Scientist: The target is an XRE family transcriptional regulator from Streptococcus, possibly just one domain: MTKTAPNRIKALRKEAGLTQQALADHLGLNRQAISSWERGVNSLRVDHAEKVGQFFRVSAGYVLGLTMDKTDHGLRKR

The starting antibody Fv is: VH: QVQLVQSGAEVKKPGASVKVSCKASGYTFTSYYMQWVRQAPGQGLEWMGEINPSSGYTEYTENFKDRVTMTRDTSTSTVYMELSSLRSEDTAVYYCARLLPVVGFKSTEEVWGQGTLVTVSS VL: DIQMTQSPSSLSASVGDRVTITCGASENVYKLLNWYQQKPGKAPKLLIYGASNLEDGVPSRFSGSGSGTDFTLTISSLQPEDFATYYCQNNLPGYTTFGQGTKVEIK

Modelled complex:
Amino acid sequence: MTKTAPNRIKALRKEAGLTQQALADHLGLNRQAISSWERGVNSLRVDHAEKVGQFFRVSAGYVLGLTMDKTDHGLRKR
Amino acid sequence: QVQLVQSGAEVKKPGASVKVSCKASGYTFTSYYMQWVRQAPGQGLEWMGEINPSSGYTEYTENFKDRVTMTRDTSTSTVYMELSSLRSEDTAVYYCARLLPVVGFKSTEEVWGQGTLVTVSS
Amino acid sequence: DIQMTQSPSSLSASVGDRVTITCGASENVYKLLNWYQQKPGKAPKLLIYGASNLEDGVPSRFSGSGSGTDFTLTISSLQPEDFATYYCQNNLPGYTTFGQGTKVEIK
């Protein structure tokens, strides 16, 4: 499996001043999951992108790298 | 342009409920979270909770979670905040406000409603 | 819960003065801190988000700094229109809270 398309987790996390461990703790996830998504080793699923988006108040599409807008433009609600 | 227009002032008795509306216009309603903040006379700001209009996800502060319900109607671009079991301490101006993402964002501003006075008196 | 404590509770200053308001959090809030201005009878207005980012349309005399638990709002040269109450807000999801406010009075 090749690396997946870039996502915005690392950029969002660093801009907010969080370590990978801090973000993982607030999301109820393992730090290694955050690390693997940031390194592009594992695919970021939509449900996890939604969890990250809820924390940063951005759309899942923005987290996944599908839009340049930080808001939920063009993604349908769940 | 971008506006949040709230429903009018309300007078309620203790034990009743109040439902305040906040109608958004001038932007894509589902693109931004909405928060509710209240301010009792002469007091500071008190955060009550937030709603994601896209998914309906809500988060409430501990003080209110047993008495507050936030909902939205995407067809009318309106958010509602309902507070039950009213007490005199709930007398306040209630604001809705469009939230921005927690990290930097260009060319978008946070917008507040005009406020709704809710008076609770026997 | 995360307590947000502002200092001072109020101050009086002259036009042109440099004004500094601090906000302390009881726990780490990273850079997730906002500053608001509120004038009597008006809704609050966001000035600073993410500890140091100036909201569009806010004069450059306003600045914010800090991370973790200690934050500062600075007005480099106080203007007559800056007479208001200022609030910090912890914006960490699940823990959002306002500070108690700092009233700035113009002499």

Where do they meet?

Colleague: Numbering sequentially along each chain, target Arg57 forms a salt bridge with heavy-chain Glu50 and a hydrogen bond with light-chain Asn91, while heavy-chain Tyr33 and Leu99 pack against it. CDR-H3 reaches target Glu15, Phe56 and Lys70, and the light chain covers target Ala16 to Leu18, His26 and Phe55. All structures and binding changes here come from a computational model, not from measurement.

Scientist: What does heavy-chain V103N do in CDR-H3?

Colleague: It ranks about level, so the start remains the working design. Valine packs against target Glu15 and Ala16; asparagine gives up Ala16 but hydrogen-bonds to Glu15, apparently an even trade.

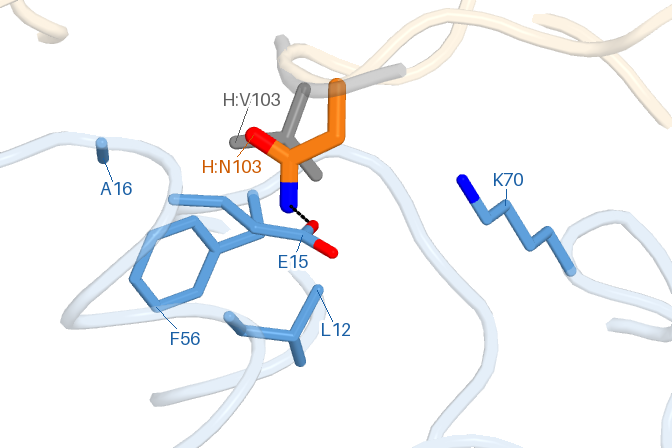
Heavy-chain V103N, with the old side chain gray, the new one orange, and target residues including Glu15 and Ala16 blue. Only one of the repeated predictions is pictured each time, with dashes for its possible hydrogen bonds; the text follows the consensus of the predictions, so the two can differ.

Scientist: And heavy-chain P101M, in the same loop?

Colleague: That ranks lower. Proline rests against target Val58, whereas methionine yields no reliable placement. Proline stays, and its rigid ring may help shape the loop.

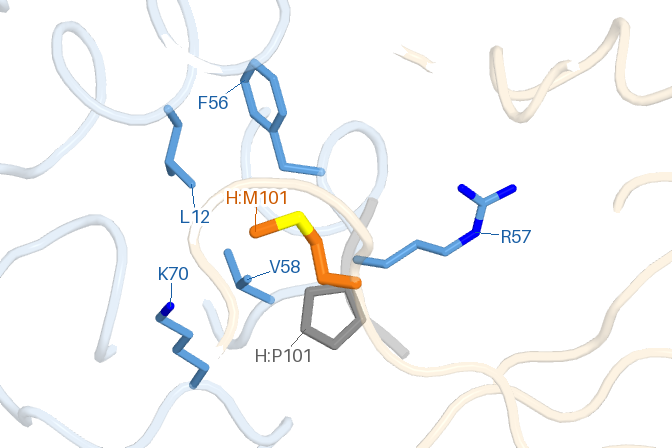
Heavy-chain P101M with target Phe56, Arg57 and Val58.

Scientist: What about heavy-chain F105Y, further along?

Colleague: The ranking hardly moves, and the swap is dropped. Adding a hydroxyl shifts the ring's packing from target Lys70 to Thr71, with no evident advantage.

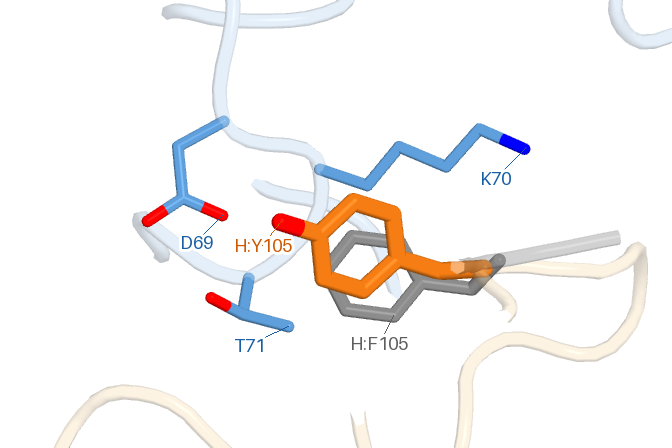
Heavy-chain F105Y with target Asp69, Lys70 and Thr71.

Scientist: How does heavy-chain Y57H fare in CDR-H2?

Colleague: It roughly ties, so tyrosine stays. Tyrosine lies against target Gln54, which the smaller histidine only grazes. Heavy-chain Ser31 gains a backbone hydrogen bond to target His73, without a net benefit.

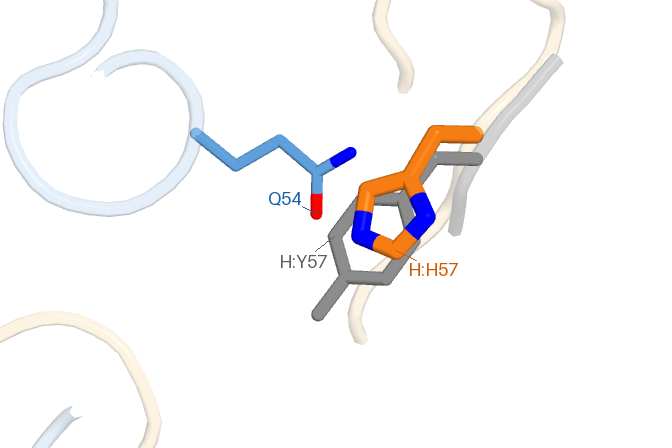
Heavy-chain Y57H with target Gln54.

Scientist: What comes of heavy-chain V102I/V103N/S107D, all in CDR-H3?

Colleague: It ranks higher and becomes the working design. Ile102 keeps the backbone hydrogen bond and packing with target Phe56 but loses Arg57. Asn103 leaves target Ala16, still packs against Glu15, and hydrogen-bonds to the Leu12 backbone. Position 107 has no steady contact before or after. V103N alone is neutral, so the gain may come from the other swaps or the combination.

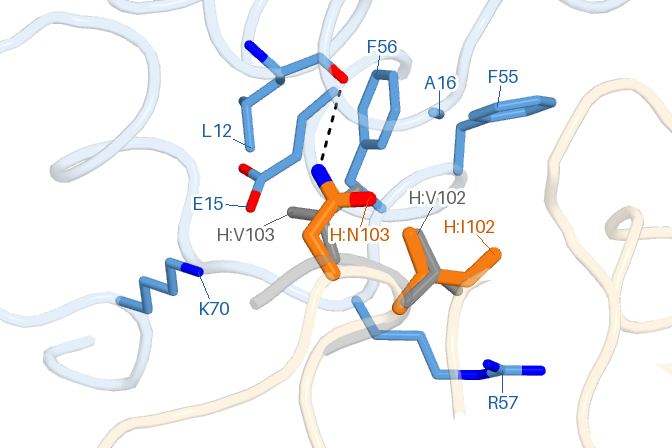
Heavy-chain V102I/V103N with target Leu12, Glu15 and Phe56.

Scientist: On that background, what does light-chain L32E do in CDR-L1?

Colleague: It is far inferior by the score and is discarded. Leucine packs against target Ala16, while glutamate leaves the pose uncertain. A charge is probably costly beside the nonpolar target Ala16, Leu18 and Phe55.

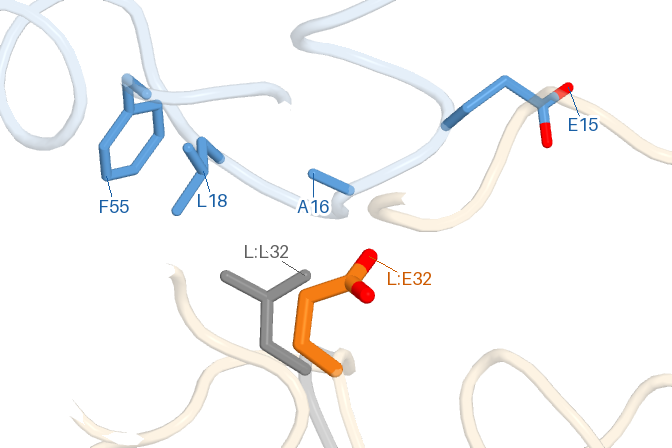
Light-chain L32E with target Glu15, Ala16, Leu18 and Phe55.

Scientist: And heavy-chain Y57H again, now with the altered CDR-H3?

Colleague: It again ranks about the same and is not kept. This time histidine packs against target Gln54 as tyrosine does, suggesting that either ring serves.

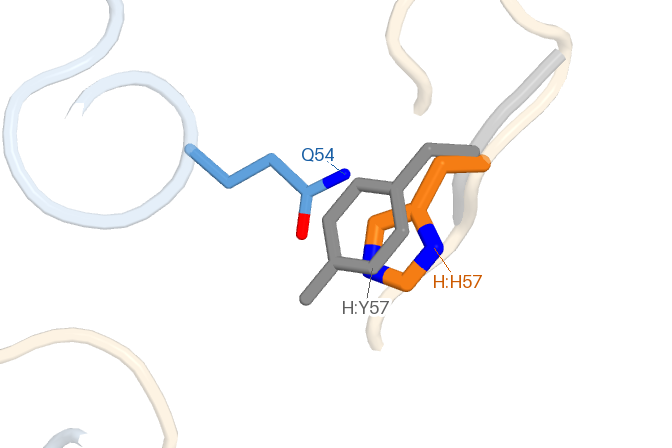
Heavy-chain Y57H beside target Gln54.

Scientist: What happens with light-chain L32A?

Colleague: It ranks far lower, so leucine remains. The contact with target Ala16 gives way to an unreliable pose. Alanine is uncharged, so avoiding charge is not enough; this position seems to need leucine's nonpolar bulk.

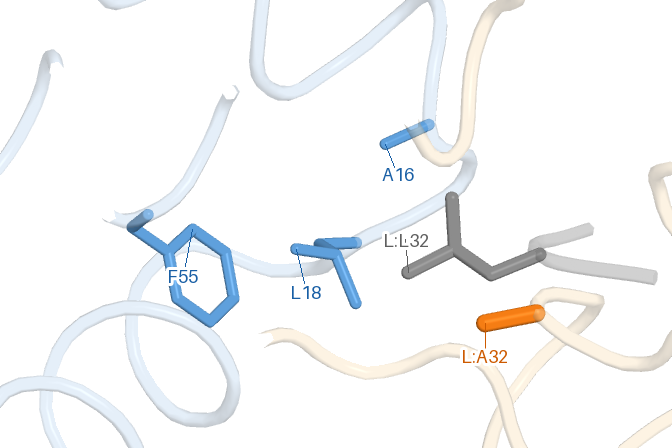
Light-chain L32A with target Ala16, Leu18 and Phe55.

Scientist: How about heavy-chain Y33H in CDR-H1?

Colleague: That is superior by the score and is carried forward. Both rings pack against target Arg57, and the differences lie elsewhere. Heavy-chain Ser31 gains a hydrogen bond to the target Thr71 backbone, and heavy-chain Asn52 one to target Gln54. Light-chain Tyr95 replaces light-chain Tyr30 against target His26. The smaller ring may let the antibody settle differently.

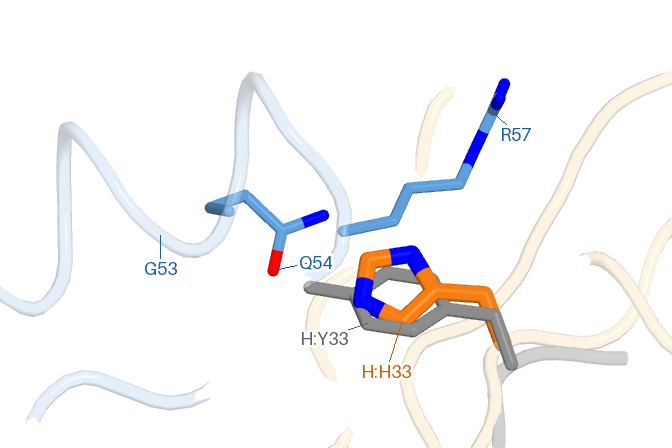
Heavy-chain Y33H with target Gly53, Gln54 and Arg57.

Scientist: What does light-chain L92A do in CDR-L3?

Colleague: It ranks much lower and is set aside. Leucine packs against target His26 and Phe55, and the alanine variant cannot be placed with confidence. A methyl group is probably too short to cover those rings.

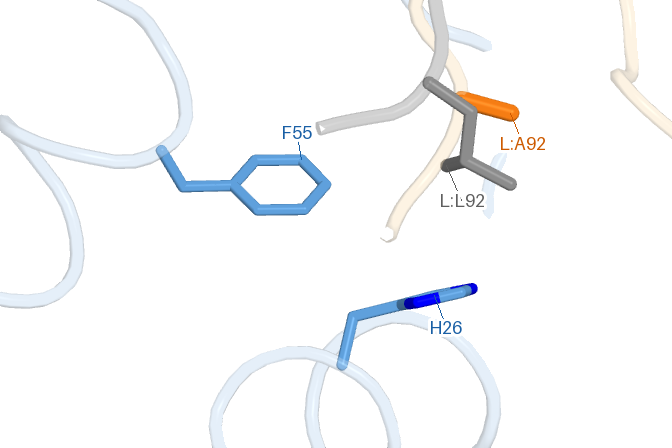
Light-chain L92A, laid onto the earlier design's pose, with target His26 and Phe55.

Scientist: This round joins heavy-chain Y57F with light-chain Y30S/K31I. How does it compare?

Colleague: It is inferior by the score, so none is kept. Heavy-chain Phe57 still meets target Gln54. Light-chain Ser30 trades tyrosine's packing against target Gly17, Leu18 and Ala22 for hydrogen bonds to the Ala16 and Gly17 backbone. Light-chain Ile31 still touches target Ala16 but loses the backbone bond to it and the Gly17 contact. The CDR-L1 losses are a plausible cause, though no swap is isolated.

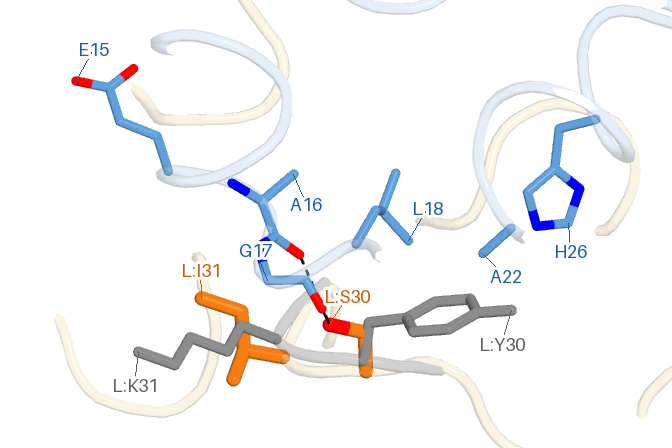
Light-chain Y30S/K31I with target Ala16, Gly17, Leu18 and Ala22.

Scientist: And heavy-chain F105D?

Colleague: It ranks higher and joins the working design. Phenylalanine packs against target Lys70 and Thr71, which aspartate only brushes. Meanwhile heavy-chain Pro101 gains target Arg57, and light-chain Tyr30 regains target His26. A negative charge may suit the nearby lysine, though no salt bridge appears, or shedding bulk may help other residues seat.

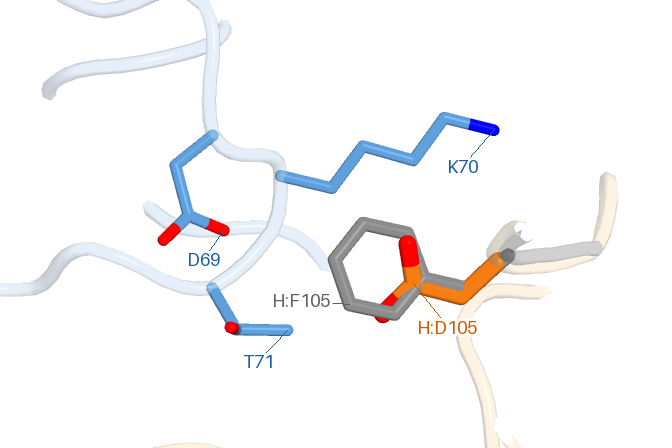
Heavy-chain F105D with target Asp69, Lys70 and Thr71.

Scientist: What about heavy-chain S31E/N52D/I102Y, spread over that chain's CDRs?

Colleague: That ranks far lower and is dropped. Ser31 and Asn52 hydrogen-bond to target Thr71 and Gln54, and Ile102 sits against target Phe56; the variant has no dependable pose. The new acids could disrupt those bonds, or tyrosine could crowd Phe56, but this round cannot separate them.

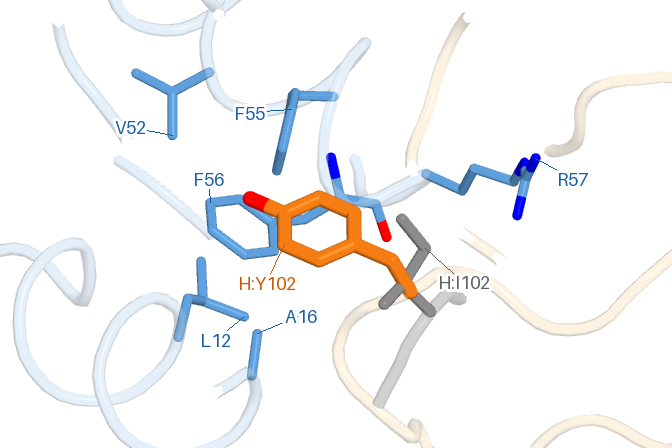
Heavy-chain I102Y, laid onto the earlier design's pose, with target Phe55, Phe56 and Arg57.

Scientist: How does heavy-chain H33W do?

Colleague: It comes out about even, so histidine stays. Tryptophan keeps target Arg57 and reaches Gln54, and light-chain Leu32 gains target Phe55. However, the hydrogen bonds from heavy-chain Ser31 and Asn52 disappear, perhaps cancelling the extra packing.

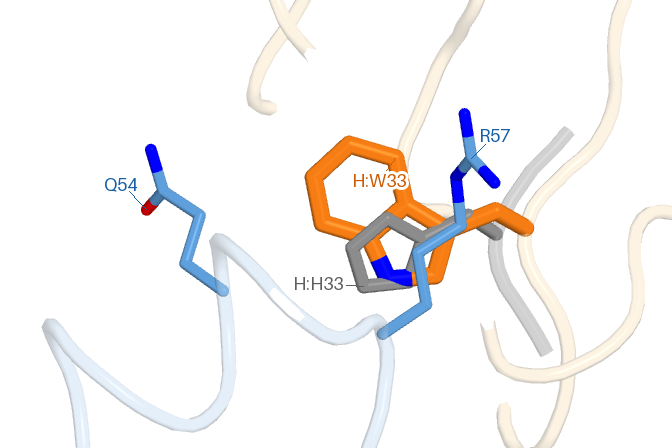
Heavy-chain H33W with target Gln54 and Arg57.

Scientist: And light-chain L32F?

Colleague: It ranks lower, and leucine is retained. Phenylalanine extends the packing from target Ala16 to Leu18 and Phe55, but light-chain Asn91 loses its bond to target Arg57, and heavy-chain Asn103 switches from target Leu12 to Lys70. The larger ring may gain local contact by displacing other parts of the interface.

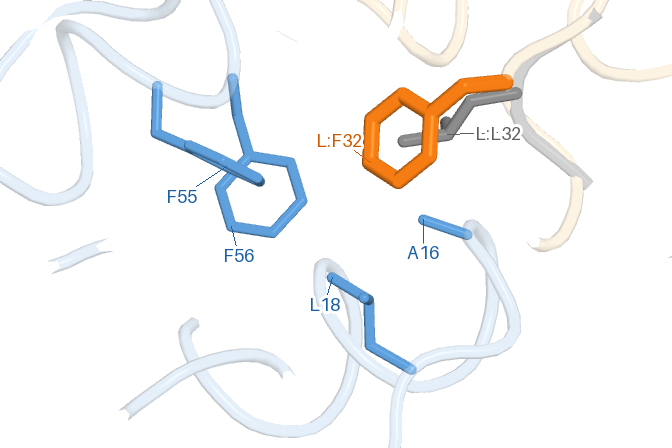
Light-chain L32F with target Ala16, Leu18 and Phe55.

Scientist: What about heavy-chain L99A with light-chain Y30W/L32M?

Colleague: By the score it is far inferior, and it is not adopted. In CDR-H3, Ala99 still touches target Arg57. Light-chain Trp30 keeps target Gly17, Leu18 and Ala22 but loses tyrosine's packing and hydrogen bond with His26. Light-chain Met32 adds target Leu18 and Phe55, while light-chain Leu92 loses Phe55. Any of these swaps could contribute.

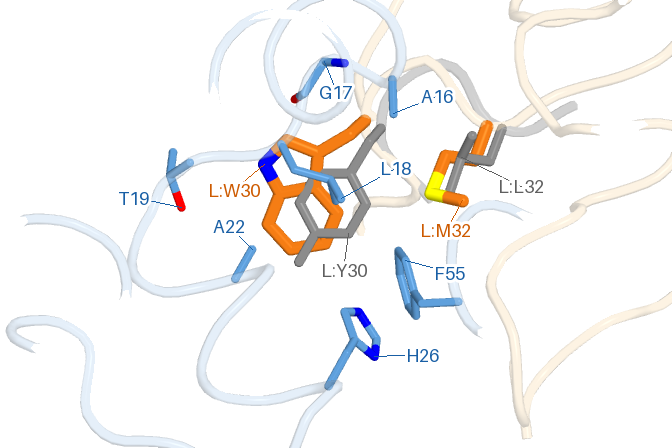
Light-chain Y30W/L32M with target Ala16, Leu18, His26 and Phe55.

Scientist: Which design is best overall?

Colleague: The one carrying heavy-chain Y33H/V102I/V103N/F105D/S107D, with the light chain unchanged. It ranks far higher than the start, and its predicted interface is confident: VH: QVQLVQSGAEVKKPGASVKVSCKASGYTFTSYHMQWVRQAPGQGLEWMGEINPSSGYTEYTENFKDRVTMTRDTSTSTVYMELSSLRSEDTAVYYCARLLPINGDKDTEEVWGQGTLVTVSS VL: DIQMTQSPSSLSASVGDRVTITCGASENVYKLLNWYQQKPGKAPKLLIYGASNLEDGVPSRFSGSGSGTDFTLTISSLQPEDFATYYCQNNLPGYTTFGQGTKVEIK

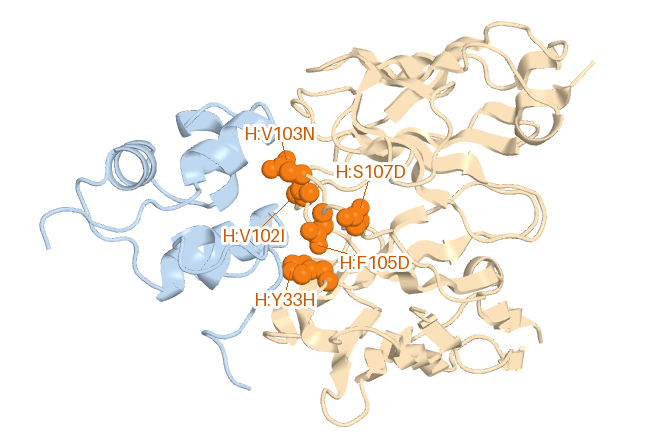
The final complex, with the target pale blue, the binder pale orange, and side chains that differ from the start as orange spheres.

Scientist: So what does this target want from a binder?

Colleague: The predictions favor surrounding target Arg57 with an acid at heavy-chain 50, a hydrogen-bonding amide at light-chain 91, and packing from heavy-chain His33, Leu99 and Pro101. Histidine at heavy-chain 33 outranks tyrosine and ties with tryptophan, while heavy-chain 57 accepts tyrosine or histidine. In CDR-H3 they favor keeping proline at 101, aspartate over an aromatic ring at 105, and Ile102, Asn103 and Asp107 as a set, with backbone pairing to target Phe56.

On the light chain, they favor leucines at 32 and 92 for the patch around target Ala16 and Phe55, Tyr30 reaching target His26, and Lys31 pairing with the target backbone. Avoid shrinking either leucine to alanine or putting glutamate or phenylalanine at light-chain 32. The combinations altering light-chain Tyr30, or pairing heavy-chain Tyr102 with acids at heavy-chain 31 and 52, are also disfavored, though their individual swaps remain unresolved.